Researcher: The target is a bacterial SH3 domain-containing protein from Pseudomonadota, possibly just one domain of it. Its sequence is MHYIFPDGTFVIATKSYQRFYDDPIVLKAGEAALPIGGKETDIEGWLWCRGDDGREGWVPESWLRQDGSRRIAIRDYNAIELSVASGDRLALIFSEGGYLFCRSREGETGWLPDGIMRLDAGN

The starting binder is a nanobody, numbered sequentially along its chain rather than by an antibody scheme: EVQLVESGGGLVQTGGSLRLSCTASGSISSFIYMGWYRQVPGTQYELVAGIFSSGRTNYEDSVKGRFTISRDNAKNTLYLQMNSLKPEDTGMYYCAGRKRPLDFGSWGQGTQVTVSS

Computed backbone of the complex, before any changes:
Amino acid sequence: MHYIFPDGTFVIATKSYQRFYDDPIVLKAGEAALPIGGKETDIEGWLWCRGDDGREGWVPESWLRQDGSRRIAIRDYNAIELSVASGDRLALIFSEGGYLFCRSREGETGWLPDGIMRLDAGN
Amino acid sequence: EVQLVESGGGLVQTGGSLRLSCTASGSISSFIYMGWYRQVPGTQYELVAGIFSSGRTNYEDSVKGRFTISRDNAKNTLYLQMNSLKPEDTGMYYCAGRKRPLDFGSWGQGTQVTVSS
């Protein structure tokens, strides 16, 4: 389920997380993603895909429309993850299927696992 | 659950080579991504090199051309060949693998690499 948050929504990391890869799949709207995974790699709502440039990563299935055996991105997507330390505060941009897309204080954006983030109820 | 154990670290002179191995207690073929990470005390972990199950690799810029990652699914082993070592390559090197999006993955306990000038 995709949910966009108002400007000024923040989360605080309750645990550290180290991103695994630096050069994952990136798609612009209209670009093809080829599902190349299966039972071992795909999870509900996320497909392991390869883009035309050979980069790979998990892509939200709901961000793709079917075109035969291919999938076509319906919006811009970047699979990059962030790394965080416990106590880090990040802007929350949106969520998808239990994962968060955030912006760091330094301006970097990327995915973080929901389970180690808590909403900063604000002030 | 798969256990990962690193080996092959040690003390080496500048310009030298080491080959790190990461042996798994079970099949590594289900890991969609495996990588080598390093940490200098007081710093965050840094991805050094990674390899997807497809064989596609990526490298941190400072090690490109000097380090080569490879995996041998039949031996359940991940390797890092490190050539032309520099003092700034000194650190604790960890092997890790992941099967699912944004999970914490399986991590080894690390092997020390020390490059003397």
């Amino acid at each position: 389920m995709h949910y966009i948050f108002p400007d000024g929504t923040f989360v605080i990391a309750t645990k550290s997380y180290q991103r695994f890869y630096d050069d994952p799949i990136v798609l612009k709207a209209g670009e093809a993603a080829l599902p190349i995974g299966g039972k071992e790699t795909d999870i509900e709502g996320w497909l392991w895909c390869r883009g035309d440039d050979g980069r790979e990563g998990w892509v939200p299935e709901s961000w793709l429309r079917q075109d035969g055996s291919r999938r076509i991105a319906i919006r811009d997507y970047n699979a990059i993850e962030l790394s965080v330390a416990s106590g880090d505060r990040l802007a929350l941009i949106f969520s998808e299927g239990g994962y968060l897309f955030c912006r760091s204080r330094e301006g970097e954006t990327g995915w973080l696992p929901d389970g180690i983030m808590r909403l900063d109820a604000g002030n | 659950e798969v256990q990962l154990v690193e080996s092959g670290g040690g003390l080496v002179q500048t310009g030298g080579s080491l080959r790190l191995s990461c042996t798994a207690s079970g099949s590594i073929s289900s890991f969609i991504y495996m990588g080598w990470y390093r940490q200098v005390p007081g710093t965050q972990y840094e991805l050094v090199a990674g390899i997807f199950s497809s064989g596609r690799t990526n490298y941190e810029d400072s090690v490109k051309g000097r380090f080569t990652i490879s995996r041998d699914n039949a031996k359940n082993t991940l390797y890092l060949q490190m050539n032309s070592l520099k003092p700034e390559d000194t650190g604790m090197y960890y092997c890790a693998g992941r099967k699912r999006p944004l999970d914490f993955g399986s991590w080894g306990q690390g092997t020390q690499v020390t490059v003397s000038s």

Where does it sit?

Modeller: Across target strands bearing W48, E56 and W58, and loops that include F20 to P24 and K39 to I43. All structures and changes in binding here are computed, not measured.

Researcher: Do I32L in CDR1 and R98Y in CDR3 impair binding?

Modeller: No, predicted binding improves greatly, and this candidate becomes the working design. Binder L32 keeps isoleucine's contacts with target T41, W48 and W58. Binder Y98 gives up arginine's bonds to target Y17 and E81, but nestles among F20, Y21 and W48 and hydrogen-bonds to W58. A ring plausibly suits that aromatic cluster, though the two substitutions aren't separated.

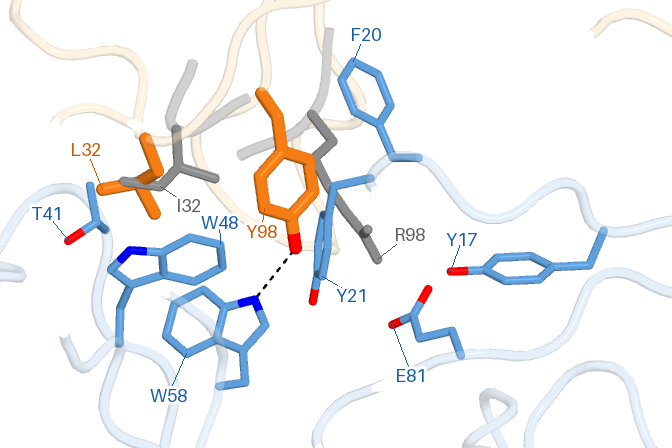
R98Y and I32L near target F20, Y21, W48 and W58, with old side chains gray, new ones orange and target residues blue. Throughout, dashed lines are the polar contacts of just the one model drawn; the discussion ignores those that don't recur across predictions.

Researcher: What is the impact of R56Y in CDR2 with G105P in CDR3?

Modeller: Predicted binding strength increases, and both carry forward. Binder R56 formed salt bridges with target D23 and D53 but lay near the positive R55. Tyrosine avoids that repulsion, hydrogen-bonds to D23 and still rests against G54 and R55. Binder P105 reaches target F20, where glycine had no steady contact. Either could be helping.

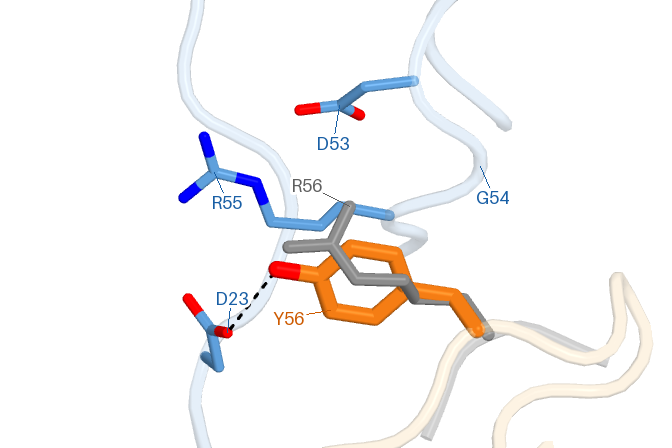
R56Y with target D23, D53, G54 and R55.

Researcher: Consider L32I with G97N in CDR3. Do they raise, lower or preserve binding?

Modeller: They lower it in the prediction, so the working design stands. Binder I32 meets target W48, as leucine does, plus T41, while N97 only grazes F20, as glycine does. These contacts don't explain the loss.

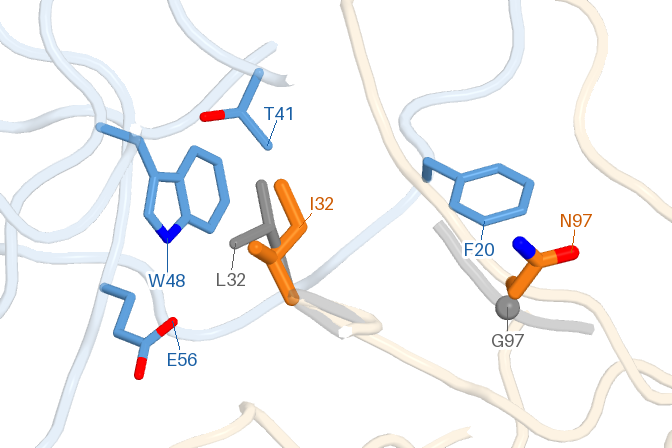
L32I and G97N with target F20, T41 and W48.

Researcher: Do R100S and L102K, both in CDR3, weaken binding?

Modeller: No, binding is predicted to improve, and both join the working design. Binder S100 hydrogen-bonds to the backbone of target T41, where arginine reached that of E40. Binder K102 keeps leucine's contact with target I43 and adds hydrogen bonds to the K39 and D42 backbone. Together they probably secure CDR3 to this loop.

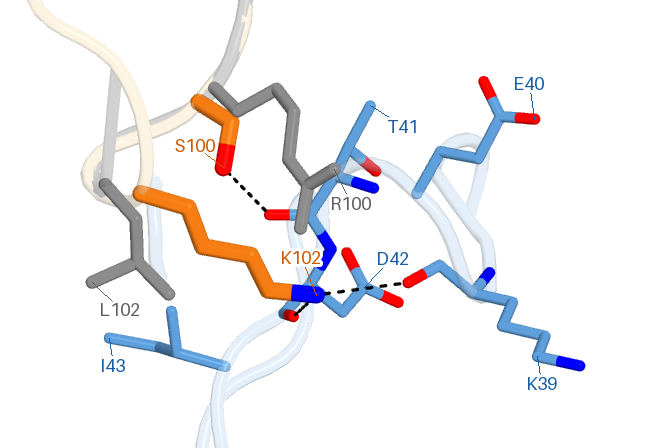
R100S and L102K along target K39 to I43.

Researcher: How do L32F and S100K affect binding strength?

Modeller: The computed strength falls sharply. Binder F32 adds a contact with target G37, but K100 merely brushes E40, losing serine's bond to T41. Binder K102 also loses both backbone bonds, so a loosened hold on that loop may be the cost.

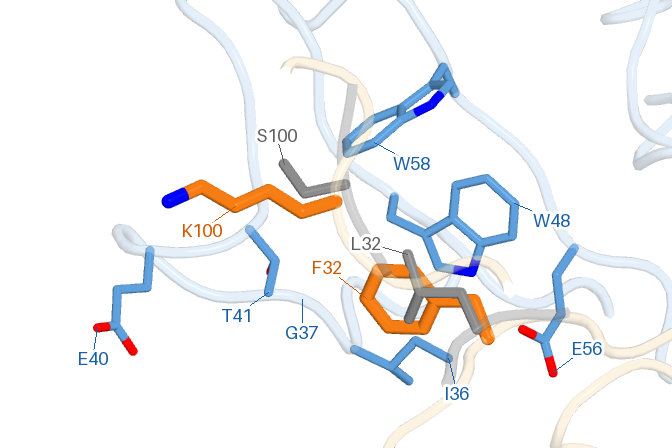
L32F and S100K near target G37, E40, T41 and W48.

Researcher: Take F52L and S53N in CDR2. Is binding raised, lowered or preserved?

Modeller: Lowered greatly, by prediction. Binder F52 spans target D23, P24, W48 and E56, whereas leucine reaches only E56. Binder N53 loses serine's hydrogen bonds to target R50 and E56. Nonpolar and polar contacts suffer together.

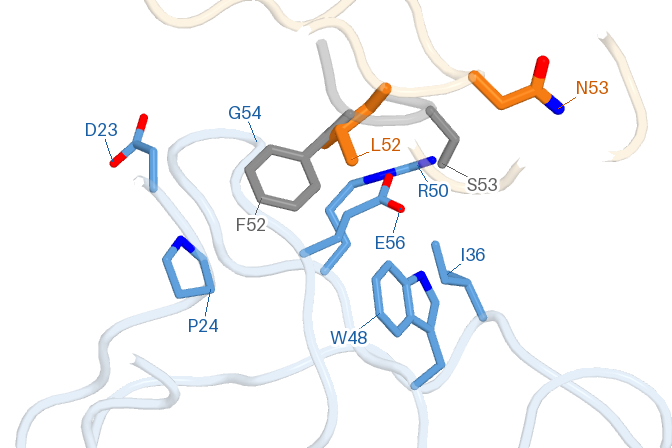
F52L and S53N near target P24, W48, R50 and E56.

Researcher: Do F52Y and S54K impair binding?

Modeller: No, predicted binding is left about intact, and the working design stays. Binder Y52 keeps the ring's contacts and adds a hydrogen bond to the target D22 backbone. Binder K54 touches target I36 but loses serine's bond to G54 and its side-chain bond to E56. Gains and losses may cancel.

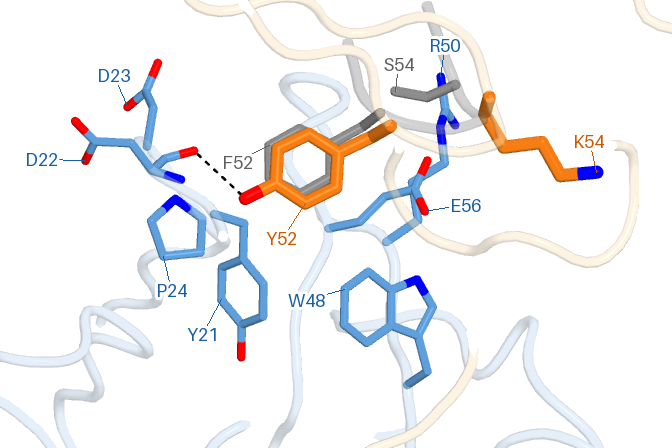
F52Y and S54K near target D22, W48, R50 and E56.

Researcher: What is the effect of F52W with Y98V?

Modeller: Modelled binding strength drops steeply. Binder W52 still meets target P24, W48 and E56, and bonds to the D23 backbone. Binder V98 retains only target F20, losing Y21, W48 and the bond to W58. That makes valine the likelier cause, without clearing tryptophan.

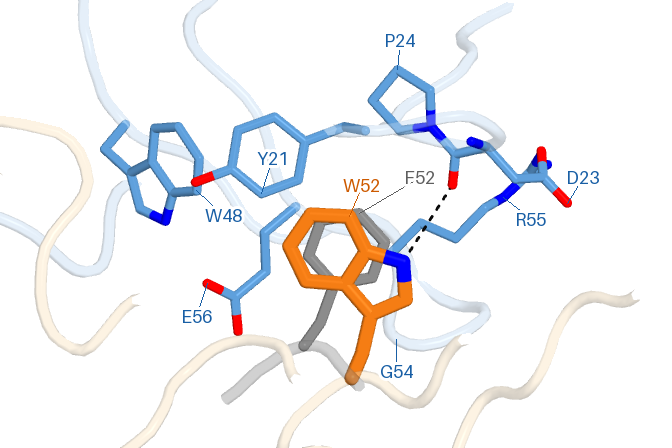
F52W near target D23, P24, W48 and E56.

Researcher: Where do F52H and Y56E leave binding?

Modeller: Far lower in the prediction, with no reliable placement of the binder to read contacts from. Histidine makes binder position 52 more polar, and glutamate at 56 would bring negative charge toward target D23, a possible repulsion.

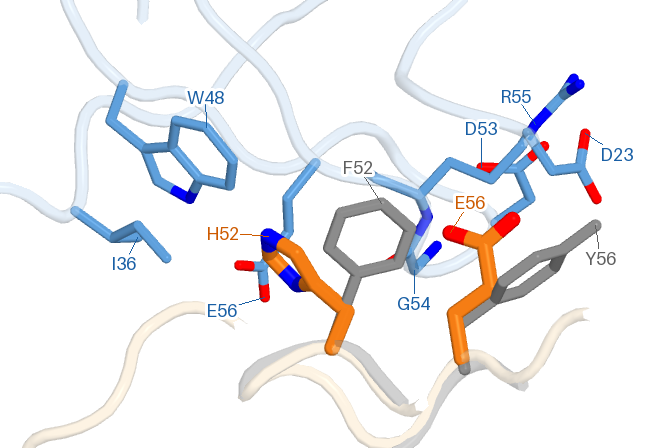
F52H and Y56E laid onto the earlier design's pose, near target D23, W48, R55 and E56.

Researcher: Is binding harmed by Y33L in CDR1 with Y56N?

Modeller: Yes, predicted binding is badly impaired, and the binder's position becomes uncertain. In the working design, Y33 lies against target F20 and Y21, and Y56 against D23, G54 and R55. Smaller side chains presumably cover those surfaces less well.

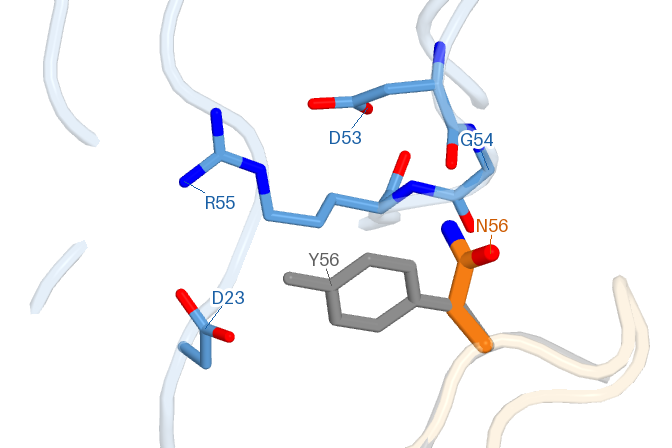
Y56N laid onto the earlier design's pose, near target D23, G54 and R55.

Researcher: What do G97L and P101L in CDR3 do to binding strength?

Modeller: It is expected to decrease greatly, and no dependable complex emerges. Binder G97 only skims target F20, while P101 sits against I43 and W58. Glycine and proline both influence backbone shape, so replacing them may distort CDR3.

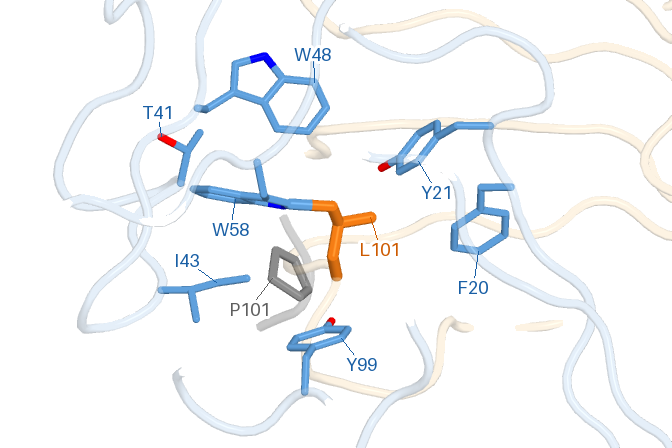
P101L near target I43, W48 and W58.

Researcher: Consider Y98R and K102L, which restore starting residues. Is binding higher, lower or the same?

Modeller: Lower, as modelled, and the binder shifts. Its R98 bonds to the target backbone from Q18 to F20 but loses tyrosine's contacts with Y21, W48 and W58. Binder L102 has no lasting contact, and framework Y37 loses target F20. The new bonds apparently don't compensate.

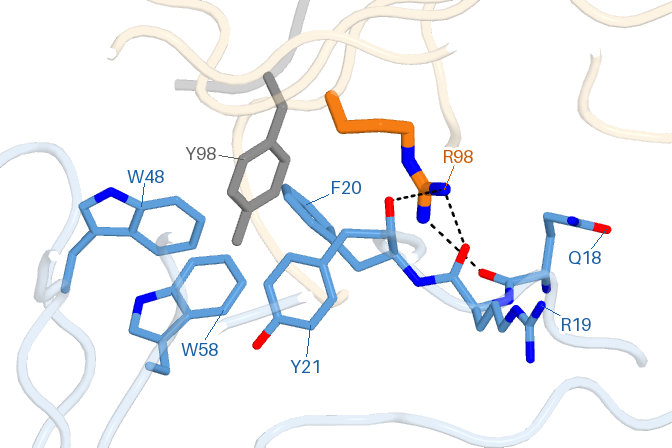
Y98R near target Q18 to Y21, W48 and W58.

Researcher: Do L32E and S54N impair binding?

Modeller: Yes, severely in the prediction, which leaves the binding arrangement unresolved. Glutamate would put a charge where binder L32 meets target T41 and W48. Asparagine might also upset binder S54's hydrogen bonds to target G54 and E56.

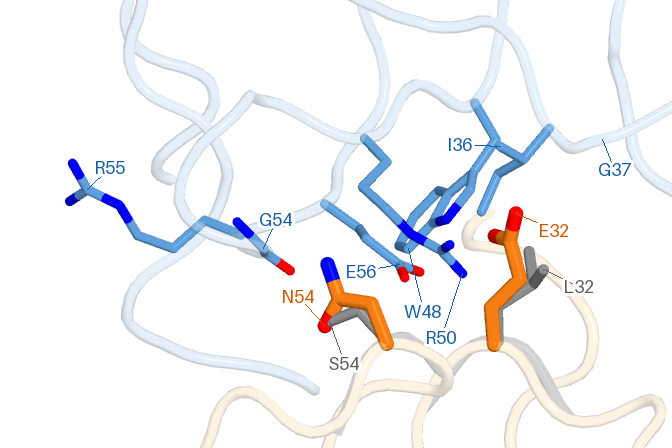
S54N and L32E laid onto the earlier design's pose, near target W48, G54 and E56.

Researcher: What is the impact of Y33R with S54E?

Modeller: Predicted binding strength decreases greatly, without a trustworthy pose. Binder position 33 loses its ring beside target F20 and Y21, and glutamate at 54 would approach the like-charged target E56. Either could be responsible.

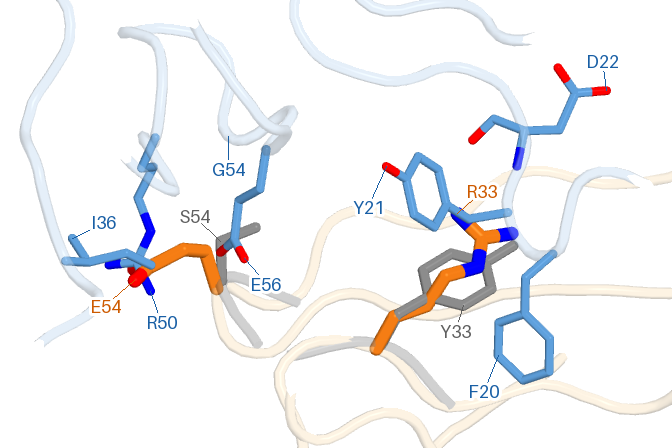
S54E and Y33R laid onto the earlier design's pose, near target F20, Y21 and E56.

Researcher: Do F52R and K102L raise, lower or preserve binding?

Modeller: They lower computed binding greatly, and the binder can't be placed with confidence. Arginine replaces the binder's ring beside target P24 and W48 with a flexible, charged chain. Leucine's side chain cannot make lysine's bonds to target K39 and D42.

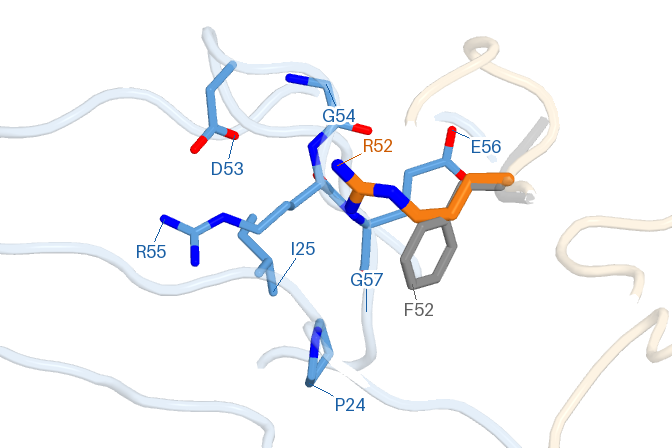
F52R laid onto the earlier design's pose, near target P24, R55 and E56.

Researcher: Do Y56F and P101N weaken binding?

Modeller: Yes, predicted binding is impaired. Binder F56 still lies against target G54 and R55 but, lacking the hydroxyl, loses D23. Binder N101 keeps target W58 and loses I43. Both losses may matter.

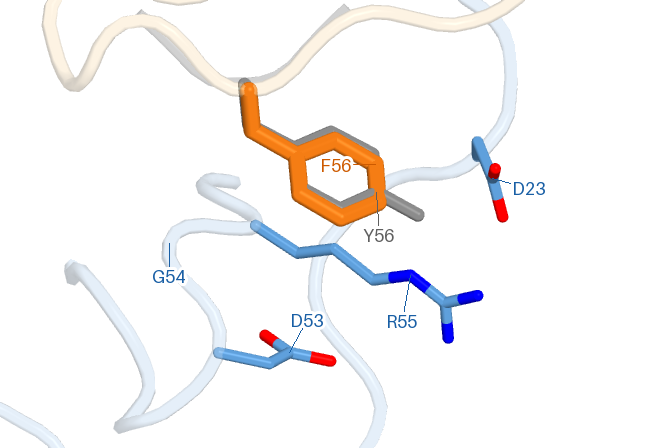
Y56F with target D23, G54 and R55.

Researcher: How does binding strength respond to F52S with S53I?

Modeller: It is predicted to decrease. Binder S52 hydrogen-bonds to target E56 but leaves D23, P24 and W48. Binder I53 makes only glancing contacts, without serine's bonds to target R50 and E56. The new bond may offset part of the loss.

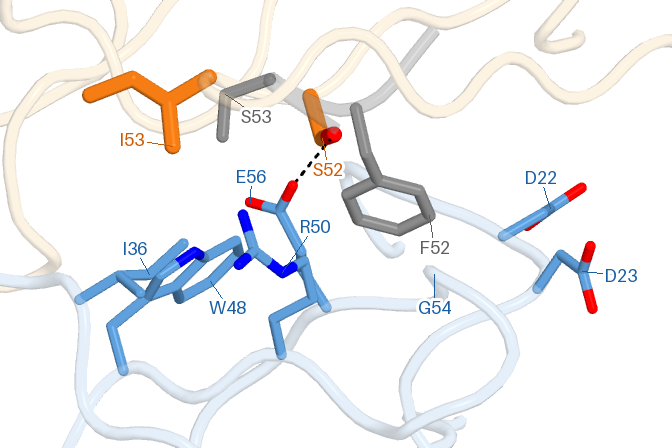
F52S and S53I near target D23, W48, R50 and E56.

Researcher: Which design is best overall?

Modeller: The working design carrying I32L, R56Y, R98Y, R100S, L102K and G105P. It is predicted to bind far better than the start, with a confidently modelled interface: EVQLVESGGGLVQTGGSLRLSCTASGSISSFLYMGWYRQVPGTQYELVAGIFSSGYTNYEDSVKGRFTISRDNAKNTLYLQMNSLKPEDTGMYYCAGYKSPKDFPSWGQGTQVTVSS

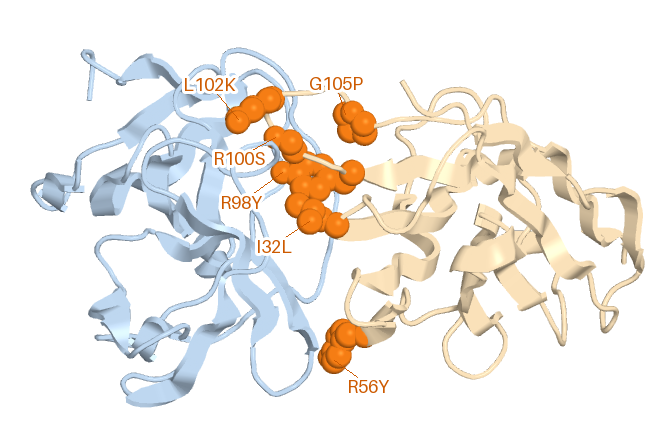
The final complex, with the target pale blue, the binder pale orange and side chains that differ from the start as orange spheres.

Researcher: What does this target want from a binder?

Modeller: Substitutions came in pairs, so individual preferences are inferences. The predictions favor covering target F20, Y21, W48 and W58 with binder tyrosines at 33 and 98, leucine at 32 and prolines at 101 and 105, supported by framework Y37, L47 and W107.

In the binder's CDR2, they favor phenylalanine or perhaps tyrosine at 52, serines at 53 and 54 for bonding to target E56, and tyrosine at 56 for D23. Lysine at 54 is tolerated alongside Y52. In CDR3, they favor keeping G97, with S100 and K102 bonding to the backbone of the target's K39 to D42 loop.

They disfavor removing the binder's rings at 33, 52, 56 or 98, placing acids at 32, 54 or 56, and giving up the hydrogen bonds to that loop.